Substitutions in a minibinder against a DUF4412 domain-containing protein

The target is a DUF4412 domain-containing protein from Bacteroidota, possibly a single domain of it.

Target sequence: MHIKSLIVFPLLILGISARADSPVKNKSYLVTKTNDTIYGRIKVNYLVGGSKLITADTSYRLDPNTYTTYYNANNKMLYRSKVLPGFMPKDLAKKMSIPEKASWLKCIEDGKIKLYEYKSYTFGKQMDNALDVTSAIASIVVTEGIPNTEYTSWFIEKDSSQLASIKYNNVVSAGSKTRKERKALLKDMLADNDQVSQNYHQTKSFTFKVIKTLVHDYNNSKS

Starting binder sequence: GDKEIIKKAYALAKLGTVDSYAEALDLLASNNLYPNAVQIVNVFAEFSPKSREEKRKFLQKLAKKVKDELIRKHINWILEHAFGPDAD

In silico complex, binder last:
Amino acid sequence: MHIKSLIVFPLLILGISARADSPVKNKSYLVTKTNDTIYGRIKVNYLVGGSKLITADTSYRLDPNTYTTYYNANNKMLYRSKVLPGFMPKDLAKKMSIPEKASWLKCIEDGKIKLYEYKSYTFGKQMDNALDVTSAIASIVVTEGIPNTEYTSWFIEKDSSQLASIKYNNVVSAGSKTRKERKALLKDMLADNDQVSQNYHQTKSFTFKVIKTLVHDYNNSKS
Amino acid sequence: GDKEIIKKAYALAKLGTVDSYAEALDLLASNNLYPNAVQIVNVFAEFSPKSREEKRKFLQKLAKKVKDELIRKHINWILEHAFGPDAD
Repeated sequence: MHIKSLIVFPLLILGISARADSPVKNKSYLVTKTNDTIYGRIKVNYLVGGSKLITADTSYRLDPNTYTTYYNANNKMLYRSKVLPGFMPKDLAKKMSIPEKASWLKCIEDGKIKLYEYKSYTFGKQMDNALDVTSAIASIVVTEGIPNTEYTSWFIEKDSSQLASIKYNNVVSAGSKTRKERKALLKDMLADNDQVSQNYHQTKSFTFKVIKTLVHDYNNSKS
Repeated sequence: GDKEIIKKAYALAKLGTVDSYAEALDLLASNNLYPNAVQIVNVFAEFSPKSREEKRKFLQKLAKKVKDELIRKHINWILEHAFGPDAD
């Protein structure tokens, strides 16, 4: 009695050719915790909690604590709901009131190894995770001379491994792992692909571009 | 109130010395204002116009002066992960 049998309904309707002429990639969708897919259009609202998937009947808030995945057809990007790994000592995190809510992570490489991107801001108002809280300066009365800075953080997982921080571009979002540990993590993830492992071994840099290229090659390799 | 404590801590931090930063951080920590204390450290680490080596030395001295253990742990974490040989 799973909602997955709903796929049968489109096949029973003579609208099959209409769906074939209108690929799924042209529609946005939202995936529930029971793995049901809801198709619609995304209306972006930059206010907190404002972005929605709109269907003929109703609208659904894009809430990462309610849903597991969404696809935005406008930018052709997939987003997965994840609780970000902590990087602060637990006793300090309690004093900071760091929430353990899920966040939407943009999937920038998808396959056996998944690579995700999260962006945080110095003037951001979202306080859903440690990156939001440590990046924000909204509690300082005077922000003179400090630009609104966008920070990029990348997270990686392989199969069902625990999500890990792999790369970032700011001082305050350094993650719980050193650069040496993050390099070793990537080496271990690539280890069962000989060509990609050899390419990584020969690479001297650990940039966003290098990491993305190696993960992309791993996922698309036929070894 | 918390607003007055935060204003005092900000004014101390603006003096720009190791001692004034340590006093600001300990004032905030003693009043359970850890988000504000962490933010002062993070703003220095990210946005101070000092060179990387000047920031590292300042933070090393600051970690020795701050009495609060949690804030000292945070400063040492930044030193290891952002200013150490294995930093990005």

All structures and binding outcomes here come from computation rather than measurement.

Q: What does Y34F, in the binder's third helix, do to the predicted strength of the complex?

A: Nothing notable. Y34 rests against target L92 and K95, while F34 keeps only K95. Elsewhere, binder H81 gains a hydrogen bond to the backbone of target S176. The tyrosine hydroxyl seems dispensable when the ring stays. The starting design remains the parent, the best so far, from which the next design is made.

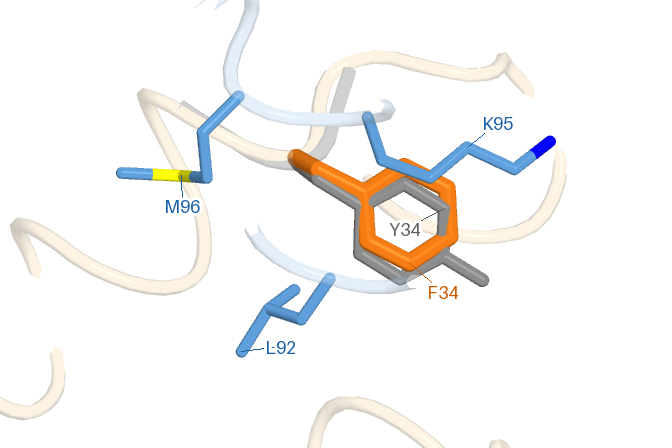
Y34F beside target L92, K95 and M96, with the old side chain in gray, the new one in orange and target residues in blue. Throughout, dashed lines are the polar contacts of just the one model drawn; the text goes by what most predictions agree on, which may be fewer bonds.

Q: Is V38L in helix 3, together with W77N in helix 5, an upgrade?

A: No, it is a predicted downgrade. L38 meets target L92 and M96 just as valine does. W77, however, lies against target F87 and A174, whereas N77 only grazes A174 and G175. Losing a broad ring beside nonpolar residues is the likelier cause, though this design cannot separate the two substitutions. Neither is kept.

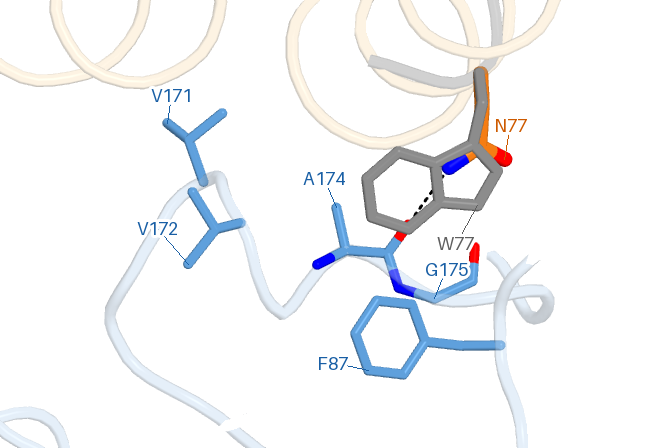
W77N with target F87, V171, V172, A174 and G175.

Q: Can you tell whether H81S, in helix 5, damages the interface?

A: It does not: binding is expected to hold. H81 leans on target T178, and the shorter serine just brushes target A174 and G175, so the histidine's contact appears to contribute little. With nothing gained, the parent stays.

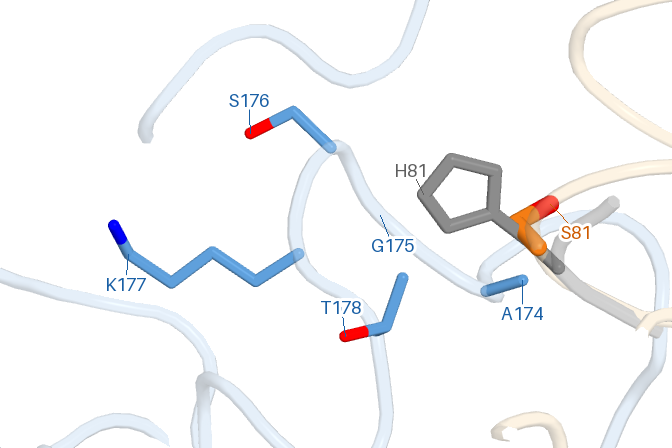
H81S with the target loop from A174 to T178.

Q: What does E46K, in helix 3, do to the modelled strength of the complex?

A: It weakens it greatly. E46 fits against target Y151, N170 and V171 and hydrogen bonds to the V171 backbone. With lysine, the binder cannot be placed reliably. A carboxylate can accept a hydrogen bond from a backbone NH and lysine cannot, so the substitution probably removes an anchor. E46 is retained.

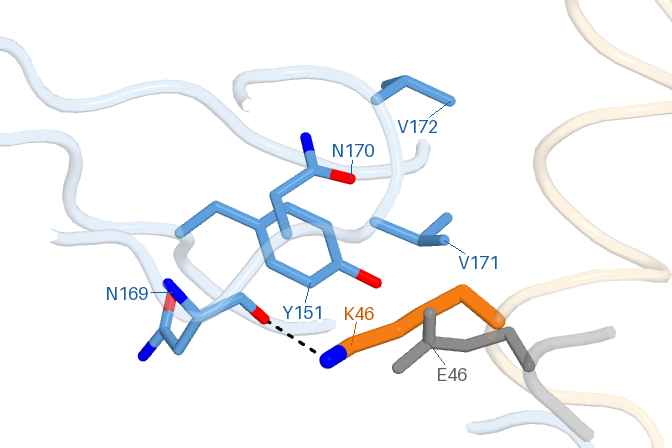
E46K with target Y151, N169, N170, V171 and V172.

Q: Is A82G, in helix 5, an upgrade?

A: Yes, a predicted upgrade. A82 sits against target V171, while glycine only skims V171 and A174. Binder Y34 gains target M96, and binder W77 trades packing with target A174 for M88 and a hydrogen bond to the F87 backbone. Binder N32 loses its hydrogen bond to target K95, and binder E46 its packing with target V171. Removing the methyl group may let neighboring residues settle more favorably. This design becomes the parent.

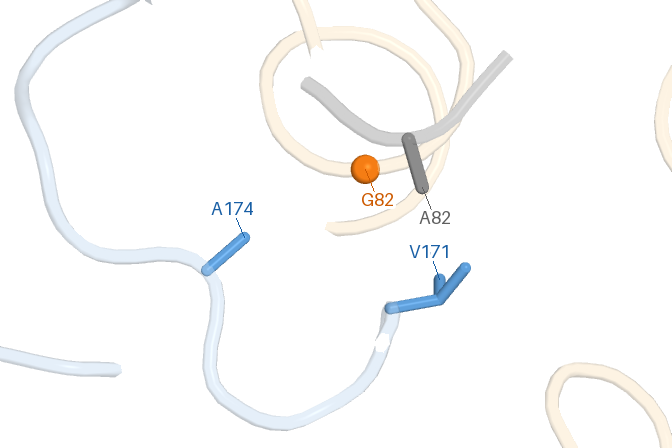
A82G with target V171 and A174.

Q: Would you say that H81R, with F83L in the loop after helix 5, damages the interface?

A: No, predicted binding benefits. In this parent H81 lies against target S176, and arginine instead hydrogen bonds to that residue's backbone. Position 83 contacts target V171 before and after, and binder E46 regains its packing there. A long hydrogen bond donor plausibly suits the exposed backbone of a loop, but the gain belongs to the pair. Both join A82G in the parent.

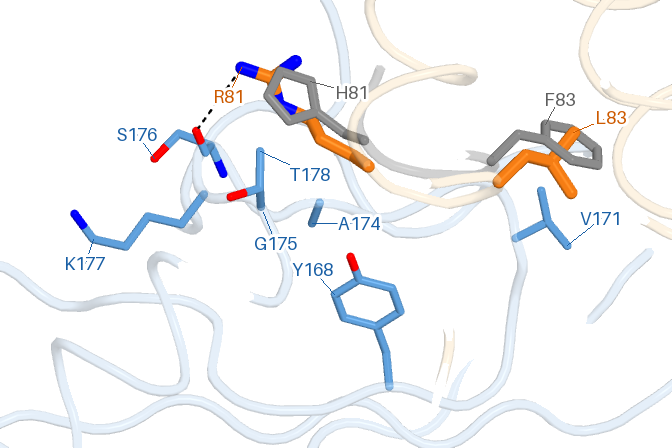
H81R and F83L with target Y168, V171 and A174 through T178.

Q: What does K73H, in helix 5, do to the predicted strength of the complex?

A: It weakens it. Both side chains touch target P89, but lysine's salt bridge with target D91 becomes a hydrogen bond from the mostly neutral histidine. Binder Q39 also loses target I137. New contacts from binder Y10, A13 and V38 do not compensate, which suggests that a positive charge beside D91 matters. K73 stays.

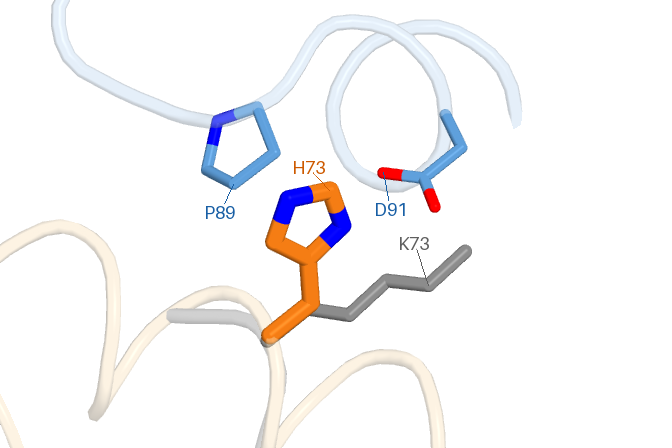
K73H with target P89 and D91.

Q: Is R81Q, in helix 5, an upgrade?

A: No, a large downgrade in the prediction. Arginine's hydrogen bond to the backbone of target S176 gives way to one with the G175 backbone, plus packing against A174. Binder L83 also loses target V171. The shorter, neutral glutamine apparently holds this loop in a less useful way. The parent keeps R81.

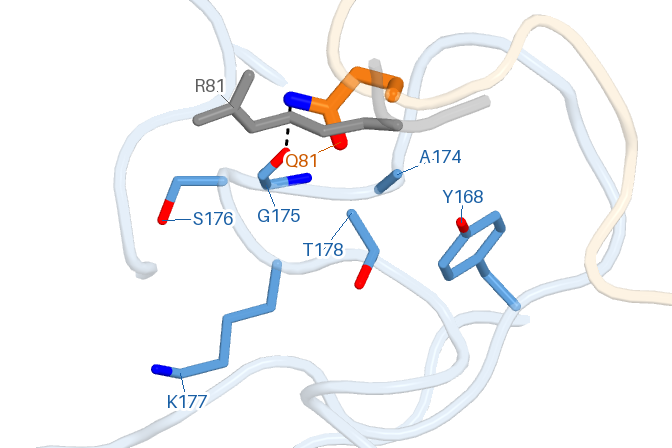
R81Q with target Y168 and A174 through T178.

Q: Can you tell whether V38W in helix 3, with L70Y in helix 5, damages the interface?

A: It does: binding is expected to suffer badly. V38 contacts target L92 and M96, while W38 leaves L92, keeps M96 and reaches F87 and M88. Y70 keeps leucine's contacts with target L92 and K95 but drops D91. The binder shifts on the target, and its F47 gains target Y151. The larger rings may crowd a snug patch, though neither can be blamed alone. Both are discarded.

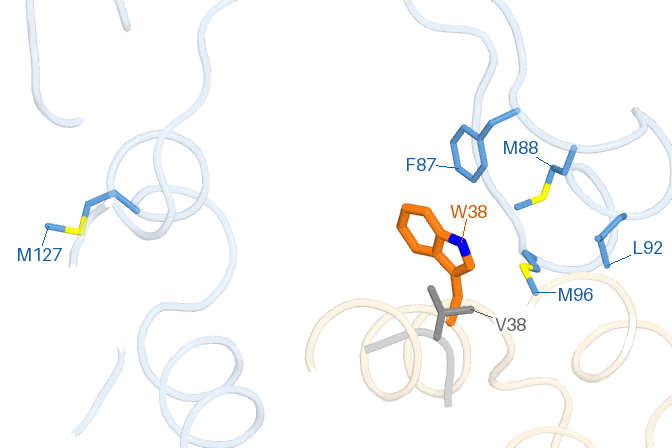
V38W with target F87, M88, L92, M96 and M127.

Q: What does A45W, in helix 3, do to the computed strength of the complex?

A: It weakens it severely. A45 makes only glancing contact with target V171, and with tryptophan no dependable bound arrangement emerges. A light contact need not mean spare room: the big ring probably obstructs the target loop that neighboring binder E46 holds. Alanine stays.

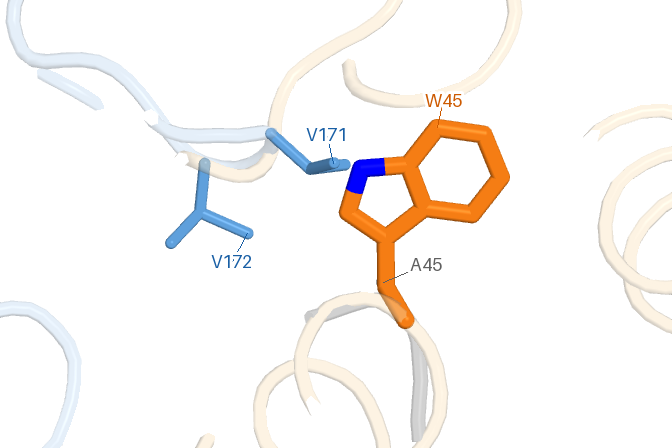
A45W laid onto the parent's pose, with target V171 and V172.

Q: Is the helix 3 pair Y34L and P35S an upgrade?

A: No, a steep predicted downgrade. Y34 covers target L92, K95 and M96, but leucine misses L92. P35 presses against target M96, which serine hardly reaches. Binder Q39 and K73 lose packing with target I137 and P89 respectively, although binder F47 and R81 gain contacts. F34 also lacks the L92 contact at no evident cost, so the missing ring or proline may matter more. The parent is unchanged.

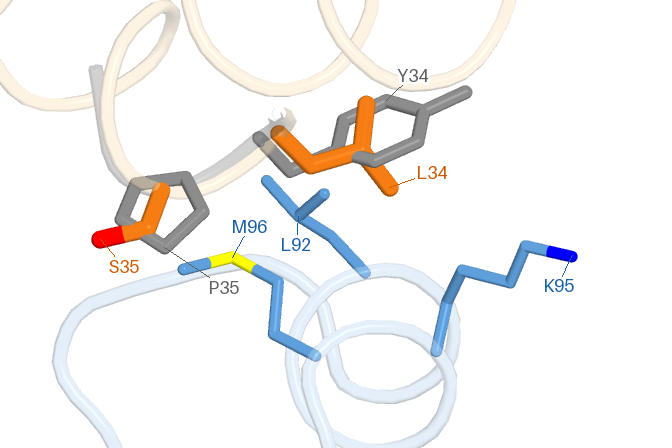
Y34L and P35S with target L92, K95 and M96.

Q: Would you say that G84E, in the loop after helix 5, damages the interface?

A: No, binding is predicted to benefit. Glycine has no lasting contact with the target. Glutamate lies along target T178 and R179, hydrogen bonds to the R179 backbone and forms salt bridges with R179 and R182. Binder Q39 and R81 gain hydrogen bonds to target I137 and Y168 respectively. Matching an acid to this basic patch seems to outweigh bringing binder R52 near the like-charged target R179. G84E enters the parent.

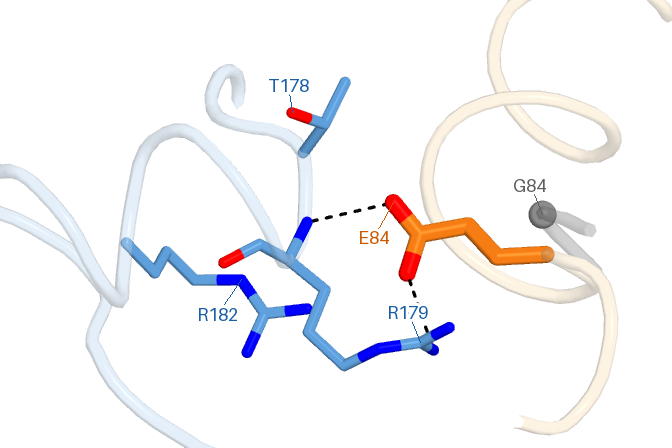
G84E with target T178, R179 and R182.

Q: What does L70Q, in helix 5, do to the predicted strength of the complex?

A: It weakens it sharply. L70 nestles against target D91, L92 and K95, and glutamine loses D91. Binder Y34 also loses target M96, and binder W77 its hydrogen bond to the backbone of target A174, while binder D86 gains a salt bridge with target R179. A polar amide is probably a poor cover for target L92. L70 stays.

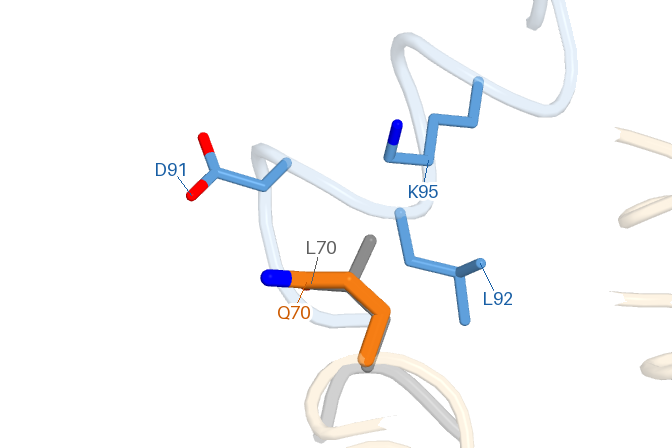
L70Q with target D91, L92 and K95.

Q: Is N36E, in helix 3, an upgrade?

A: No, it is modelled as a downgrade. N36 scarcely meets target I140, and glutamate finds no stable partner. Farther away, binder E84 loses its salt bridge with target R179, while binder R52 no longer sits close to that arginine. The local contacts do not explain the result. The parent keeps N36.

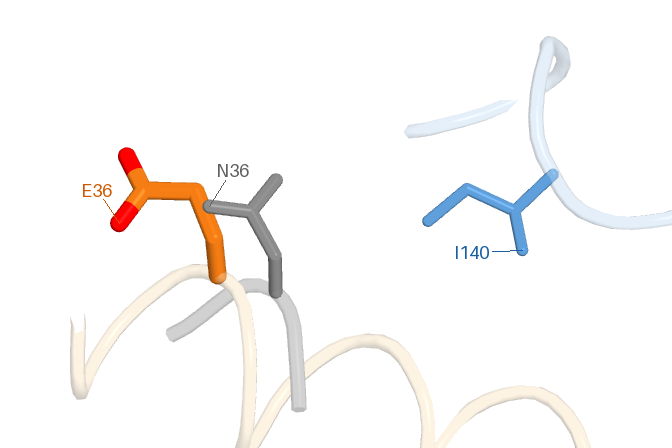
N36E with target I140.

Q: Can you tell whether R81E, in helix 5, damages the interface?

A: It does: predicted binding suffers greatly. R81 hydrogen bonds with target Y168 and the S176 backbone, and lies against S176 and T178. Glutamate keeps T178, bonds to the backbone of target R179 and forms a salt bridge with R182. Binder I78 gains target V172, but binder Y34 loses target M96 and binder Q39 its hydrogen bond to target I137. As with glutamine, losing arginine's hold on S176 may be the cost, and the new acid may compete for the partners of binder E84. R81 stays.

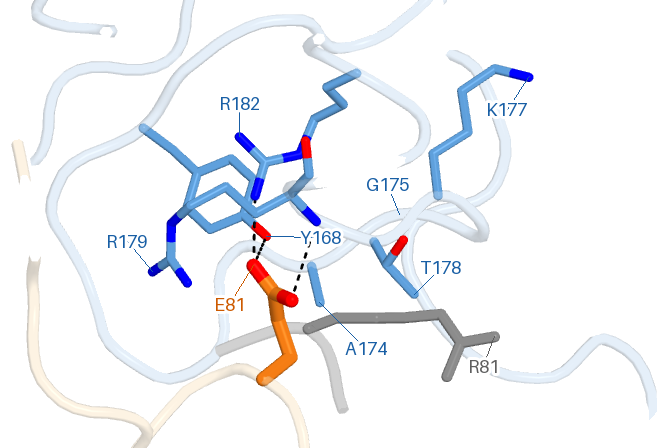
R81E with target Y168, A174, G175, K177, T178, R179 and R182.

The best design overall carries H81R, A82G, F83L and G84E. It is predicted to bind far better than the starting design, with a confidently modelled interface.

Final binder sequence: GDKEIIKKAYALAKLGTVDSYAEALDLLASNNLYPNAVQIVNVFAEFSPKSREEKRKFLQKLAKKVKDELIRKHINWILERGLEPDAD

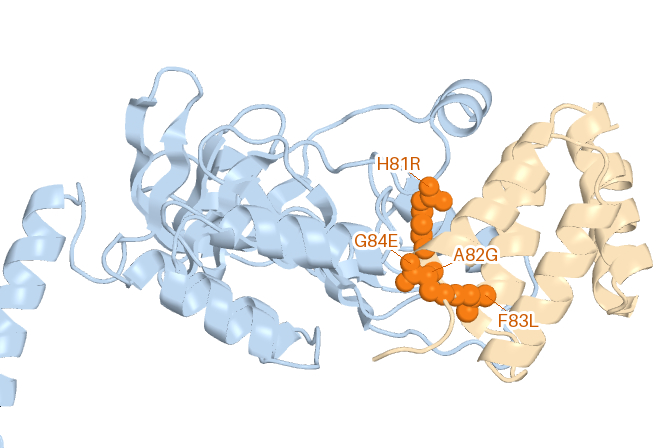
The whole final complex, with the target in pale blue, the binder in pale orange and side chains that differ from the start as orange spheres.

What, then, does this target want from a binder? Around target L92, K95 and M96, the predictions favor close, largely nonpolar packing: an aromatic ring at binder position 34, with P35, V38 and L70. Nearby, they favor binder W77 against target F87, and the positive charge of binder K73 beside target D91.

Along the target loop from N170 to T178, the predictions favor side chains that hydrogen bond to backbone, namely binder E46 and R81, with small residues at binder positions 45 and 82. An acid at binder position 84 suits target R179 and R182.

The binder changes they disfavor are charge reversal at 46 or 81, glutamine at 70 or 81, histidine at 73, glutamate at 36 and bulk at 45. On the evidence of paired substitutions only, they also disfavor large rings at 38 and 70, smaller residues at 34 and 35, and a small polar residue at 77.